Student: A tyrosine sits at the end of a strand in this site on acyl-coenzyme A thioesterase 13, from Petrosaviidae. How does the minibinder meet it?

Target: MAKLTGRGSNGGATNEALREWRHHGSKLYDAFTVSGLRVDAIQPGRVLCSFTIPPRLTNASSKRMHGGAVASLVDLVGSAVFFAGGSPKTGVTVEITVSYLDAAHANEEIEIEARVLGIGETTGCVTVEVRRKGTGEVLAHGRITKYLAVSSKL

Starting binder: GITFTEEDFEEEAEEFEEAFLAILRRDLGADLDVLPAMTFTQTGPNTYTGTKNLVVLDDDGEEVTLSVHFTLSIDGGVIRFDFRLVELDN

Computed backbone of the complex, before any changes:
């Protein structure tokens, strides 16, 4: 079972949001915790994570983190913020957009910050910003739209 | 900015496919037997697109065809990847 190691969390709301995230997204959360994703803060409608880029997630020639790996982090942290936004479910992703502005390399540390834009009865939208830790340079920006009106037994 | 070469595209395509497949498996809840290959076709000066159809079962056991659209756009050192899921009988 993966362990949460966040520091500087914002109190009791953080603990409740972590429990909900673990309950609904545990397989993805466990997979990325093994890969080095750390939760630094959970607040209503906001999740902040840190990640140290392992060499296995970089392309061979440039050593840049793969665009697909960045998209996976956007998806994971962006989906988690739905729980911090009060949604009991994450539904089905009907749109994800990632803009890549700059790259990071193996062994660098990045921040991934997700925020709720809006959660209605049938639709939810969140944004995700990926930054180089320390400098604050924005590396990528994502948006995820979910269709929430599905009661799935899948 | 990012310079995105033909070599980068060939190397990155597999990783985009892996991320994309993981999203589909999580959201659709099925062990999908179809592995969509990401084949990008140039549809504009700096735009590459692809579409893949998937057949899944709804709650009643009936087949539903979903269309997955993806776009890679390159503009002045900024790369944008878009993914969109559409049901075909809309």

Tutor: A binder strand pairs with the target strand running from Val94 to that tyrosine, Tyr100, while a binder helix lies across the target's His66, Gly68 and Asp75. All structures and binding changes here come from computer prediction, not lab measurement. Each variant is compared with the reference, the best design so far.

Student: Binder Phe81 pairs its backbone with target Val98. Should Phe81Ala be avoided?

Tutor: Not necessarily; it is predicted to be neutral, so the reference stays. Alanine keeps the pairing, which needs no ring.

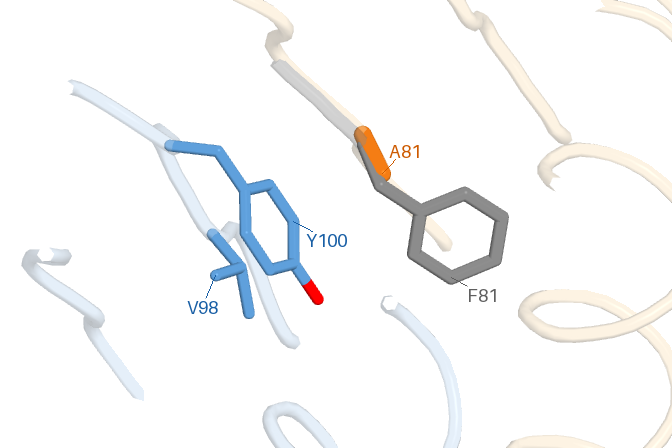
Phe81Ala beside Val98 and Tyr100, with the old side chain gray, the new one orange and target residues blue. Only one of the repeated predictions is pictured each time, with dashes for its possible hydrogen bonds; the text follows the consensus of the predictions, so the two can differ.

Student: Binder Phe83 packs against target Thr93 and Ile96, pairing with the latter's backbone. How does Phe83Arg fare?

Tutor: Far worse in the prediction, with no reliable placement on the target. A charge probably suits this greasy spot poorly.

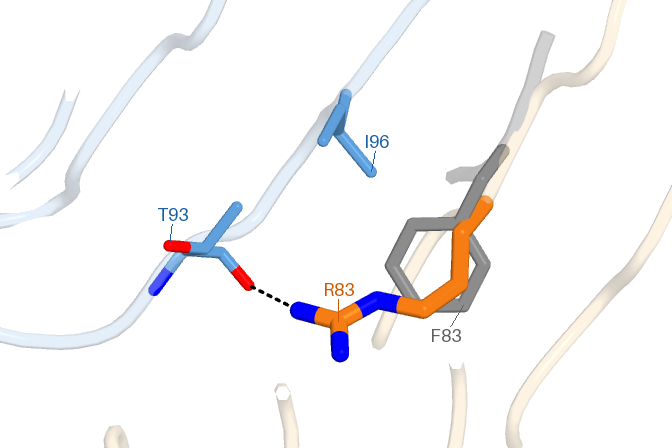
Phe83Arg near target Thr93 and Ile96.

Student: Binder Gly1 grazes target Leu101 and Asp102, and helical Asp8 forms a salt bridge with target Arg64. Is Gly1Met/Asp8Val a stronger binder?

Tutor: No, it is predicted to be weaker. Met1 only brushes Asp102, and Val8 target Asn59. The lost bridge is a plausible cause, though neither replacement is tested alone.

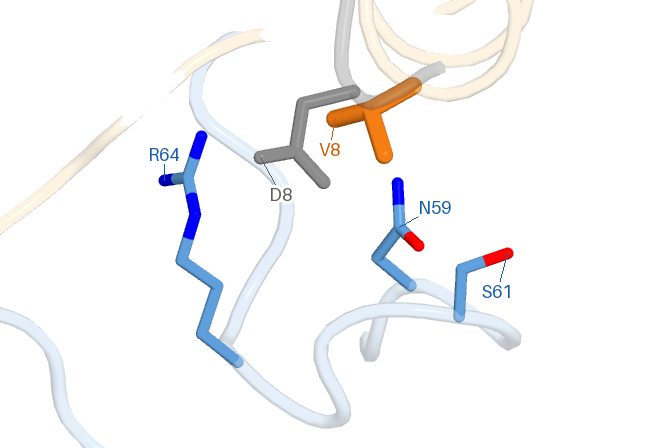
Asp8Val near target Asn59, Ser61 and Arg64.

Student: Is Asp8Glu/Phe83Met, at the positions touching target Arg64 and Ile96, likely to hurt?

Tutor: No, it is predicted to help, and it becomes the reference. Glu8 keeps the salt bridge, and Met83 retains packing and backbone pairing with Ile96. A longer acid or a more flexible hydrophobic chain may fit better; the credit cannot be divided.

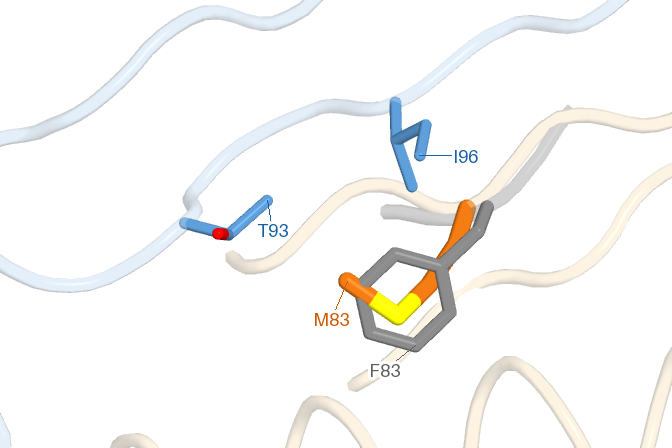
Phe83Met beside target Thr93 and Ile96.

Student: Phe20, in the binder helix, rests on target Ala71 and Ile96. Would Phe20Leu bind more weakly or more strongly?

Tutor: More strongly, the model suggests, so Leu20 is carried forward. It has no steady target contact itself, but binder Glu11 and Glu12 gain contacts with target His66. Perhaps the smaller side chain lets the helix settle.

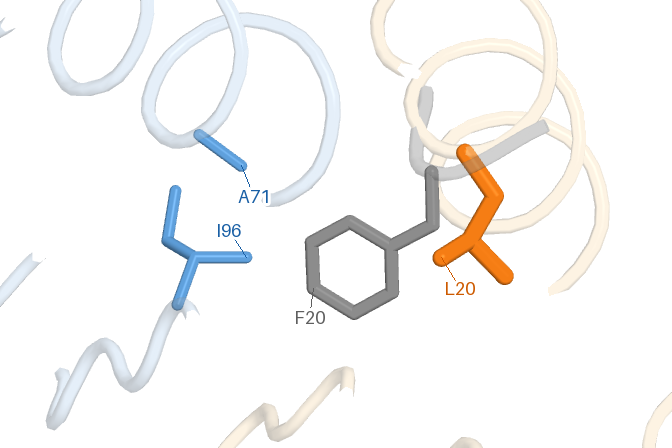
Phe20Leu near target Ala71 and Ile96.

Student: Binder Phe16 lies against target Gly67, Gly68 and Tyr100. With Phe16His, does the binder hold on differently?

Tutor: Not really; the predicted hold is unchanged, and Phe16 stays. Histidine keeps those contacts and hydrogen-bonds to Tyr100. Either flat ring seems able to cover the glycines.

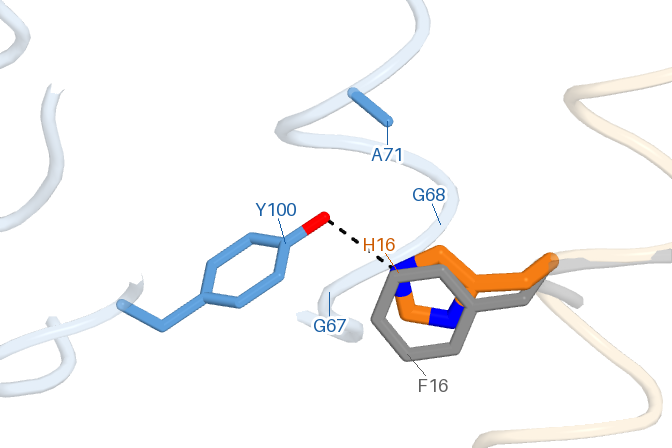
Phe16His with target Gly67, Gly68, Ala71 and Tyr100.

Student: Binder Phe81 now also touches target Ala71, and Leu85 pairs with target Val94. Should Phe81Gln/Leu85Asp be avoided?

Tutor: Yes, predicted binding drops sharply. The binder shifts, and neither new residue keeps steady contact. Two polar side chains may destabilize the pairing strand.

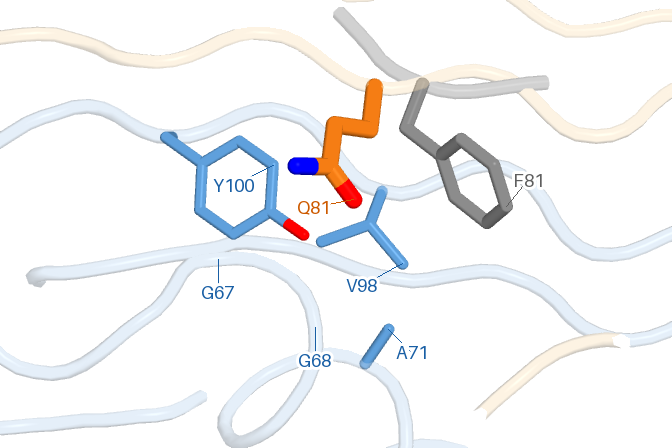
Phe81Gln near target Ala71, Val98 and Tyr100.

Student: How does Phe81Met fare, replacing only that ring beside target Ala71 and Val98?

Tutor: Far worse, by prediction. Met81 pairs with Val98 and packs on it, but leaves Ala71. Since alanine is tolerated here in the starting design, the contacts offer no clear explanation.

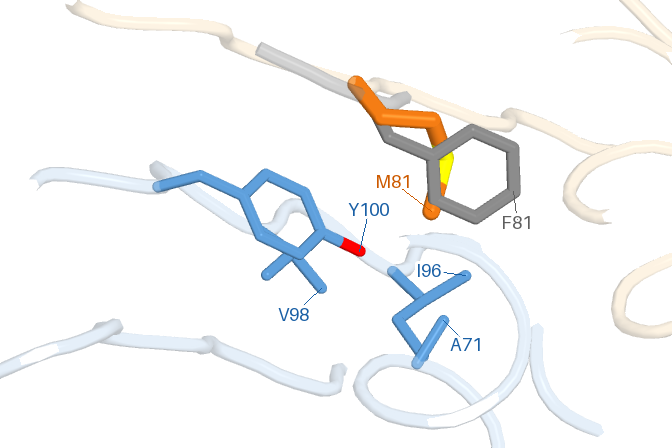
Phe81Met among target Ala71, Ile96, Val98 and Tyr100.

Student: Binder Glu12 hydrogen-bonds to target His66 and Gly67. Binder Asp27 touches target Val92, bonds to Thr93 and forms a salt bridge with Lys146. Is Glu12Met/Asp27Ser stronger?

Tutor: No, it is modelled as equivalent, and the reference stands. Met12 packs on Gly67 and Tyr100, while Ser27 keeps a bond to Thr93's backbone. New packing might offset the lost polar contacts.

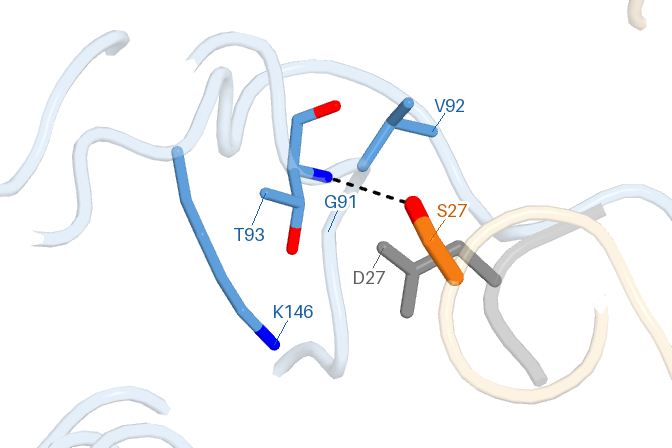
Asp27Ser near target Val92, Thr93 and Lys146.

Student: Asp58, on another binder strand, has no steady target contact. Is Asp58Thr likely to hurt?

Tutor: No, the predicted interaction stays about the same. Threonine makes no lasting contact either, which probably explains it.

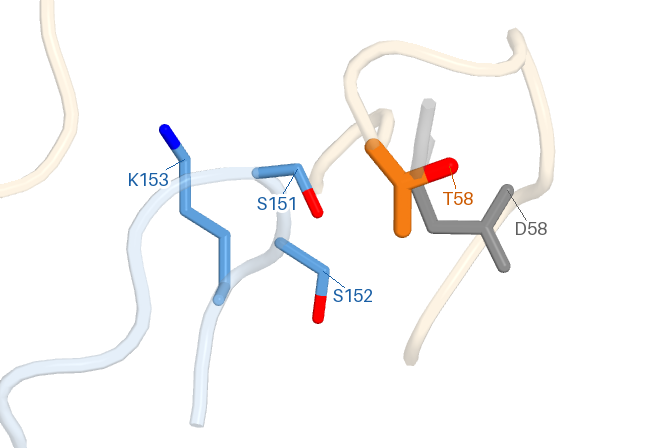
Asp58Thr with target Ser151, Ser152 and Lys153.

Student: Would Asp27Ile/Phe81Asp be weaker or stronger, replacing the partners of target Lys146 and Val98?

Tutor: Much weaker, the prediction says, with no dependable bound arrangement. Isoleucine cannot make Asp27's polar contacts, and aspartate brings charge to a nonpolar patch. Either could be responsible.

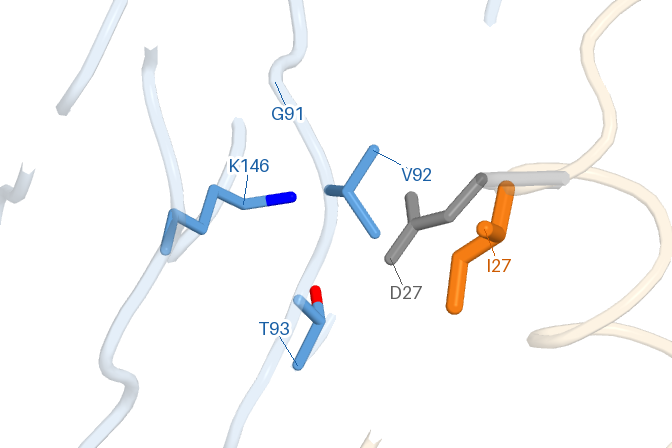
Asp27Ile near target Val92, Thr93 and Lys146.

Student: Ile2, in the binder's opening loop, packs on target Tyr100, Leu101 and Asp102, and binder Leu28 touches target Leu154. Does Ile2Tyr/Leu28Ile change the hold?

Tutor: Yes, the modelled hold loosens. The binder shifts, Tyr2 sits against target Asp102 and Ala103, and Ile28 loses contact. The ring may be too bulky, though both replacements are suspects.

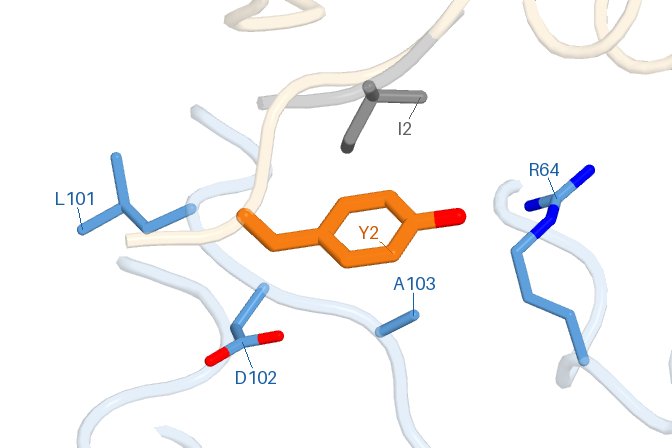
Ile2Tyr near target Leu101, Asp102 and Ala103, with the old binder overlaid on the new pose.

Student: Binder Glu12 meets target His66 and Gly67, and binder Leu66 packs on target Leu154. Should Glu12Gln/Leu66Tyr be avoided?

Tutor: Yes, computed binding falls steeply. Gln12 keeps only the bond to Gly67's backbone, and Tyr66 has no steady contact. Methionine at 12 also gives up His66 in a neutral variant, so the tyrosine may share the blame.

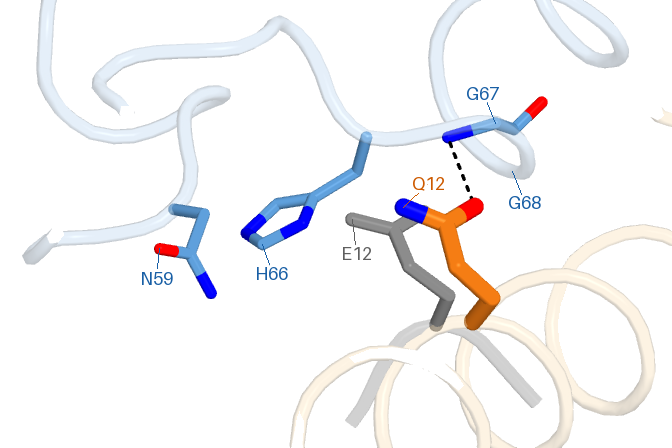
Glu12Gln near target Asn59, His66 and Gly67.

Student: Binder Ile2 lies along target Tyr100 to Asp102, while Ile79 pairs with and packs on Tyr100. How does Ile2Leu/Ile79Leu fare?

Tutor: Better, in the prediction, and it becomes the reference. Both leucines keep those contacts, Leu2 also reaches target Ala103, and binder Gly1 gains a backbone bond to Asp102. Leucine's different branching may seat this end more snugly, through either position or both.

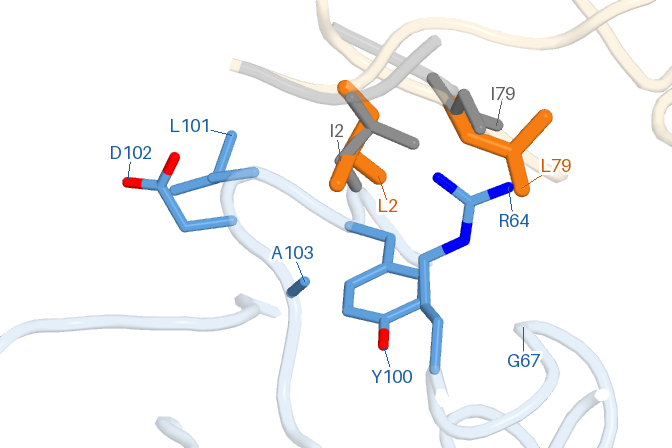
Ile2Leu/Ile79Leu around target Tyr100, Leu101, Asp102 and Ala103.

Student: Binder Phe16 now touches target Gly67, Gly68 and Ala71. Is Phe16His stronger in this setting?

Tutor: No, it is again predicted to be equivalent. Histidine trades Ala71 for packing and a hydrogen bond with target Tyr100, apparently an even exchange.

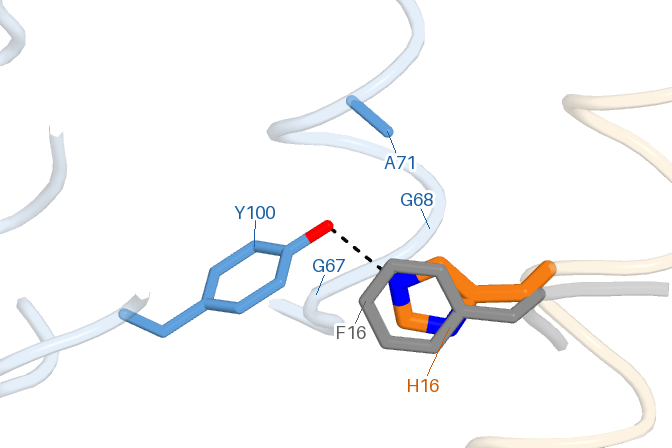
Phe16His beside target Gly67, Gly68, Ala71 and Tyr100.

Student: Binder Glu15 leans on target His66, while Ala30, in a binder loop, has no steady contact. Is Glu15Ser/Ala30Asp likely to hurt?

Tutor: No, the interaction is expected to stay much the same, so the reference remains. Ser15 still touches His66 and bonds to target Gly68's backbone, while Asp30 stays clear. Position 15 seems not to need its charge.

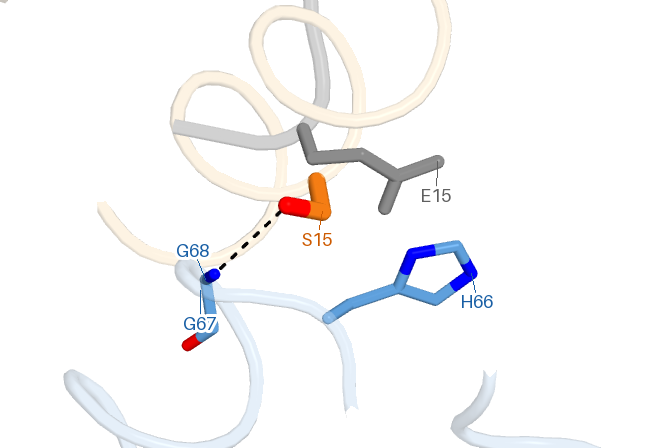
Glu15Ser beside target His66, Gly67 and Gly68.

Student: Binder Leu2 spans target Tyr100 to Ala103, and Glu12 meets target His66 and Gly67. Would Leu2Val/Glu12Tyr be weaker or stronger?

Tutor: Far weaker, by prediction. Val2 loses contact, Tyr12 lies against target Arg64, and binder Glu8 loses its salt bridge. Valine may be too short, or tyrosine may crowd the arginine.

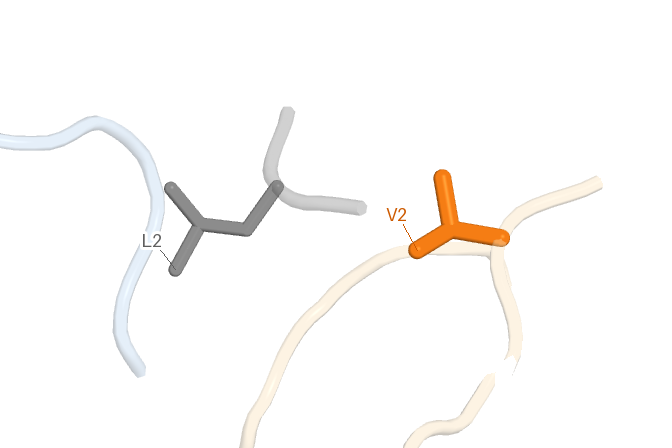
Leu2Val, with the old binder overlaid on the new pose and no target residue near enough to draw.

Student: Which design is best overall?

Tutor: The one carrying Ile2Leu/Asp8Glu/Phe20Leu/Ile79Leu/Phe83Met. It is predicted to bind far better than the start, with a confidently modelled interface.

Final binder: GLTFTEEEFEEEAEEFEEALLAILRRDLGADLDVLPAMTFTQTGPNTYTGTKNLVVLDDDGEEVTLSVHFTLSIDGGVLRFDMRLVELDN

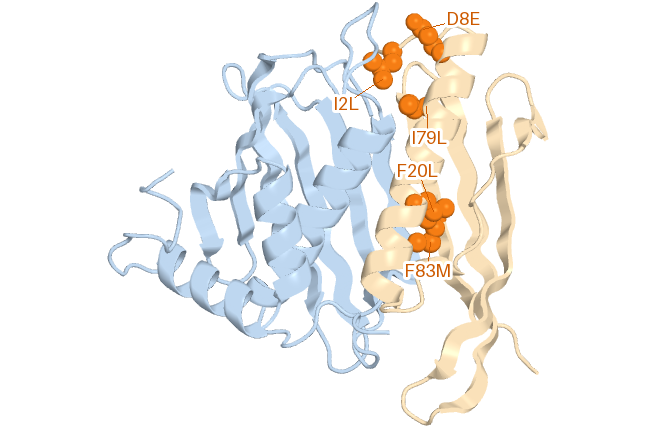
The final complex, with the target pale blue, the binder pale orange and side chains differing from the start as orange spheres.

Student: What does this target want from a binder?

Tutor: The predictions favor a binder strand pairing with target Val94, Ile96, Val98 and Tyr100 through nonpolar residues: Leu85, Met83, Phe81 and Leu79. They also favor binder Leu2 along target Tyr100 to Ala103. On the binder helix, they favor an acid at 8 for target Arg64, a flat ring at 16 over the glycines, and leucine over phenylalanine at 20. Binder Glu12 meets target His66, Arg26 bridges to target Asp75, and Asp27 to target Lys146, though positions 12 and 27 tolerate some change.

The predictions argue against arginine at binder position 83 and methionine at 81. On evidence from paired replacements only, they also disfavor polar residues at 81 and 85, valine at 8, valine or tyrosine at 2, and tyrosine at 12 or 66.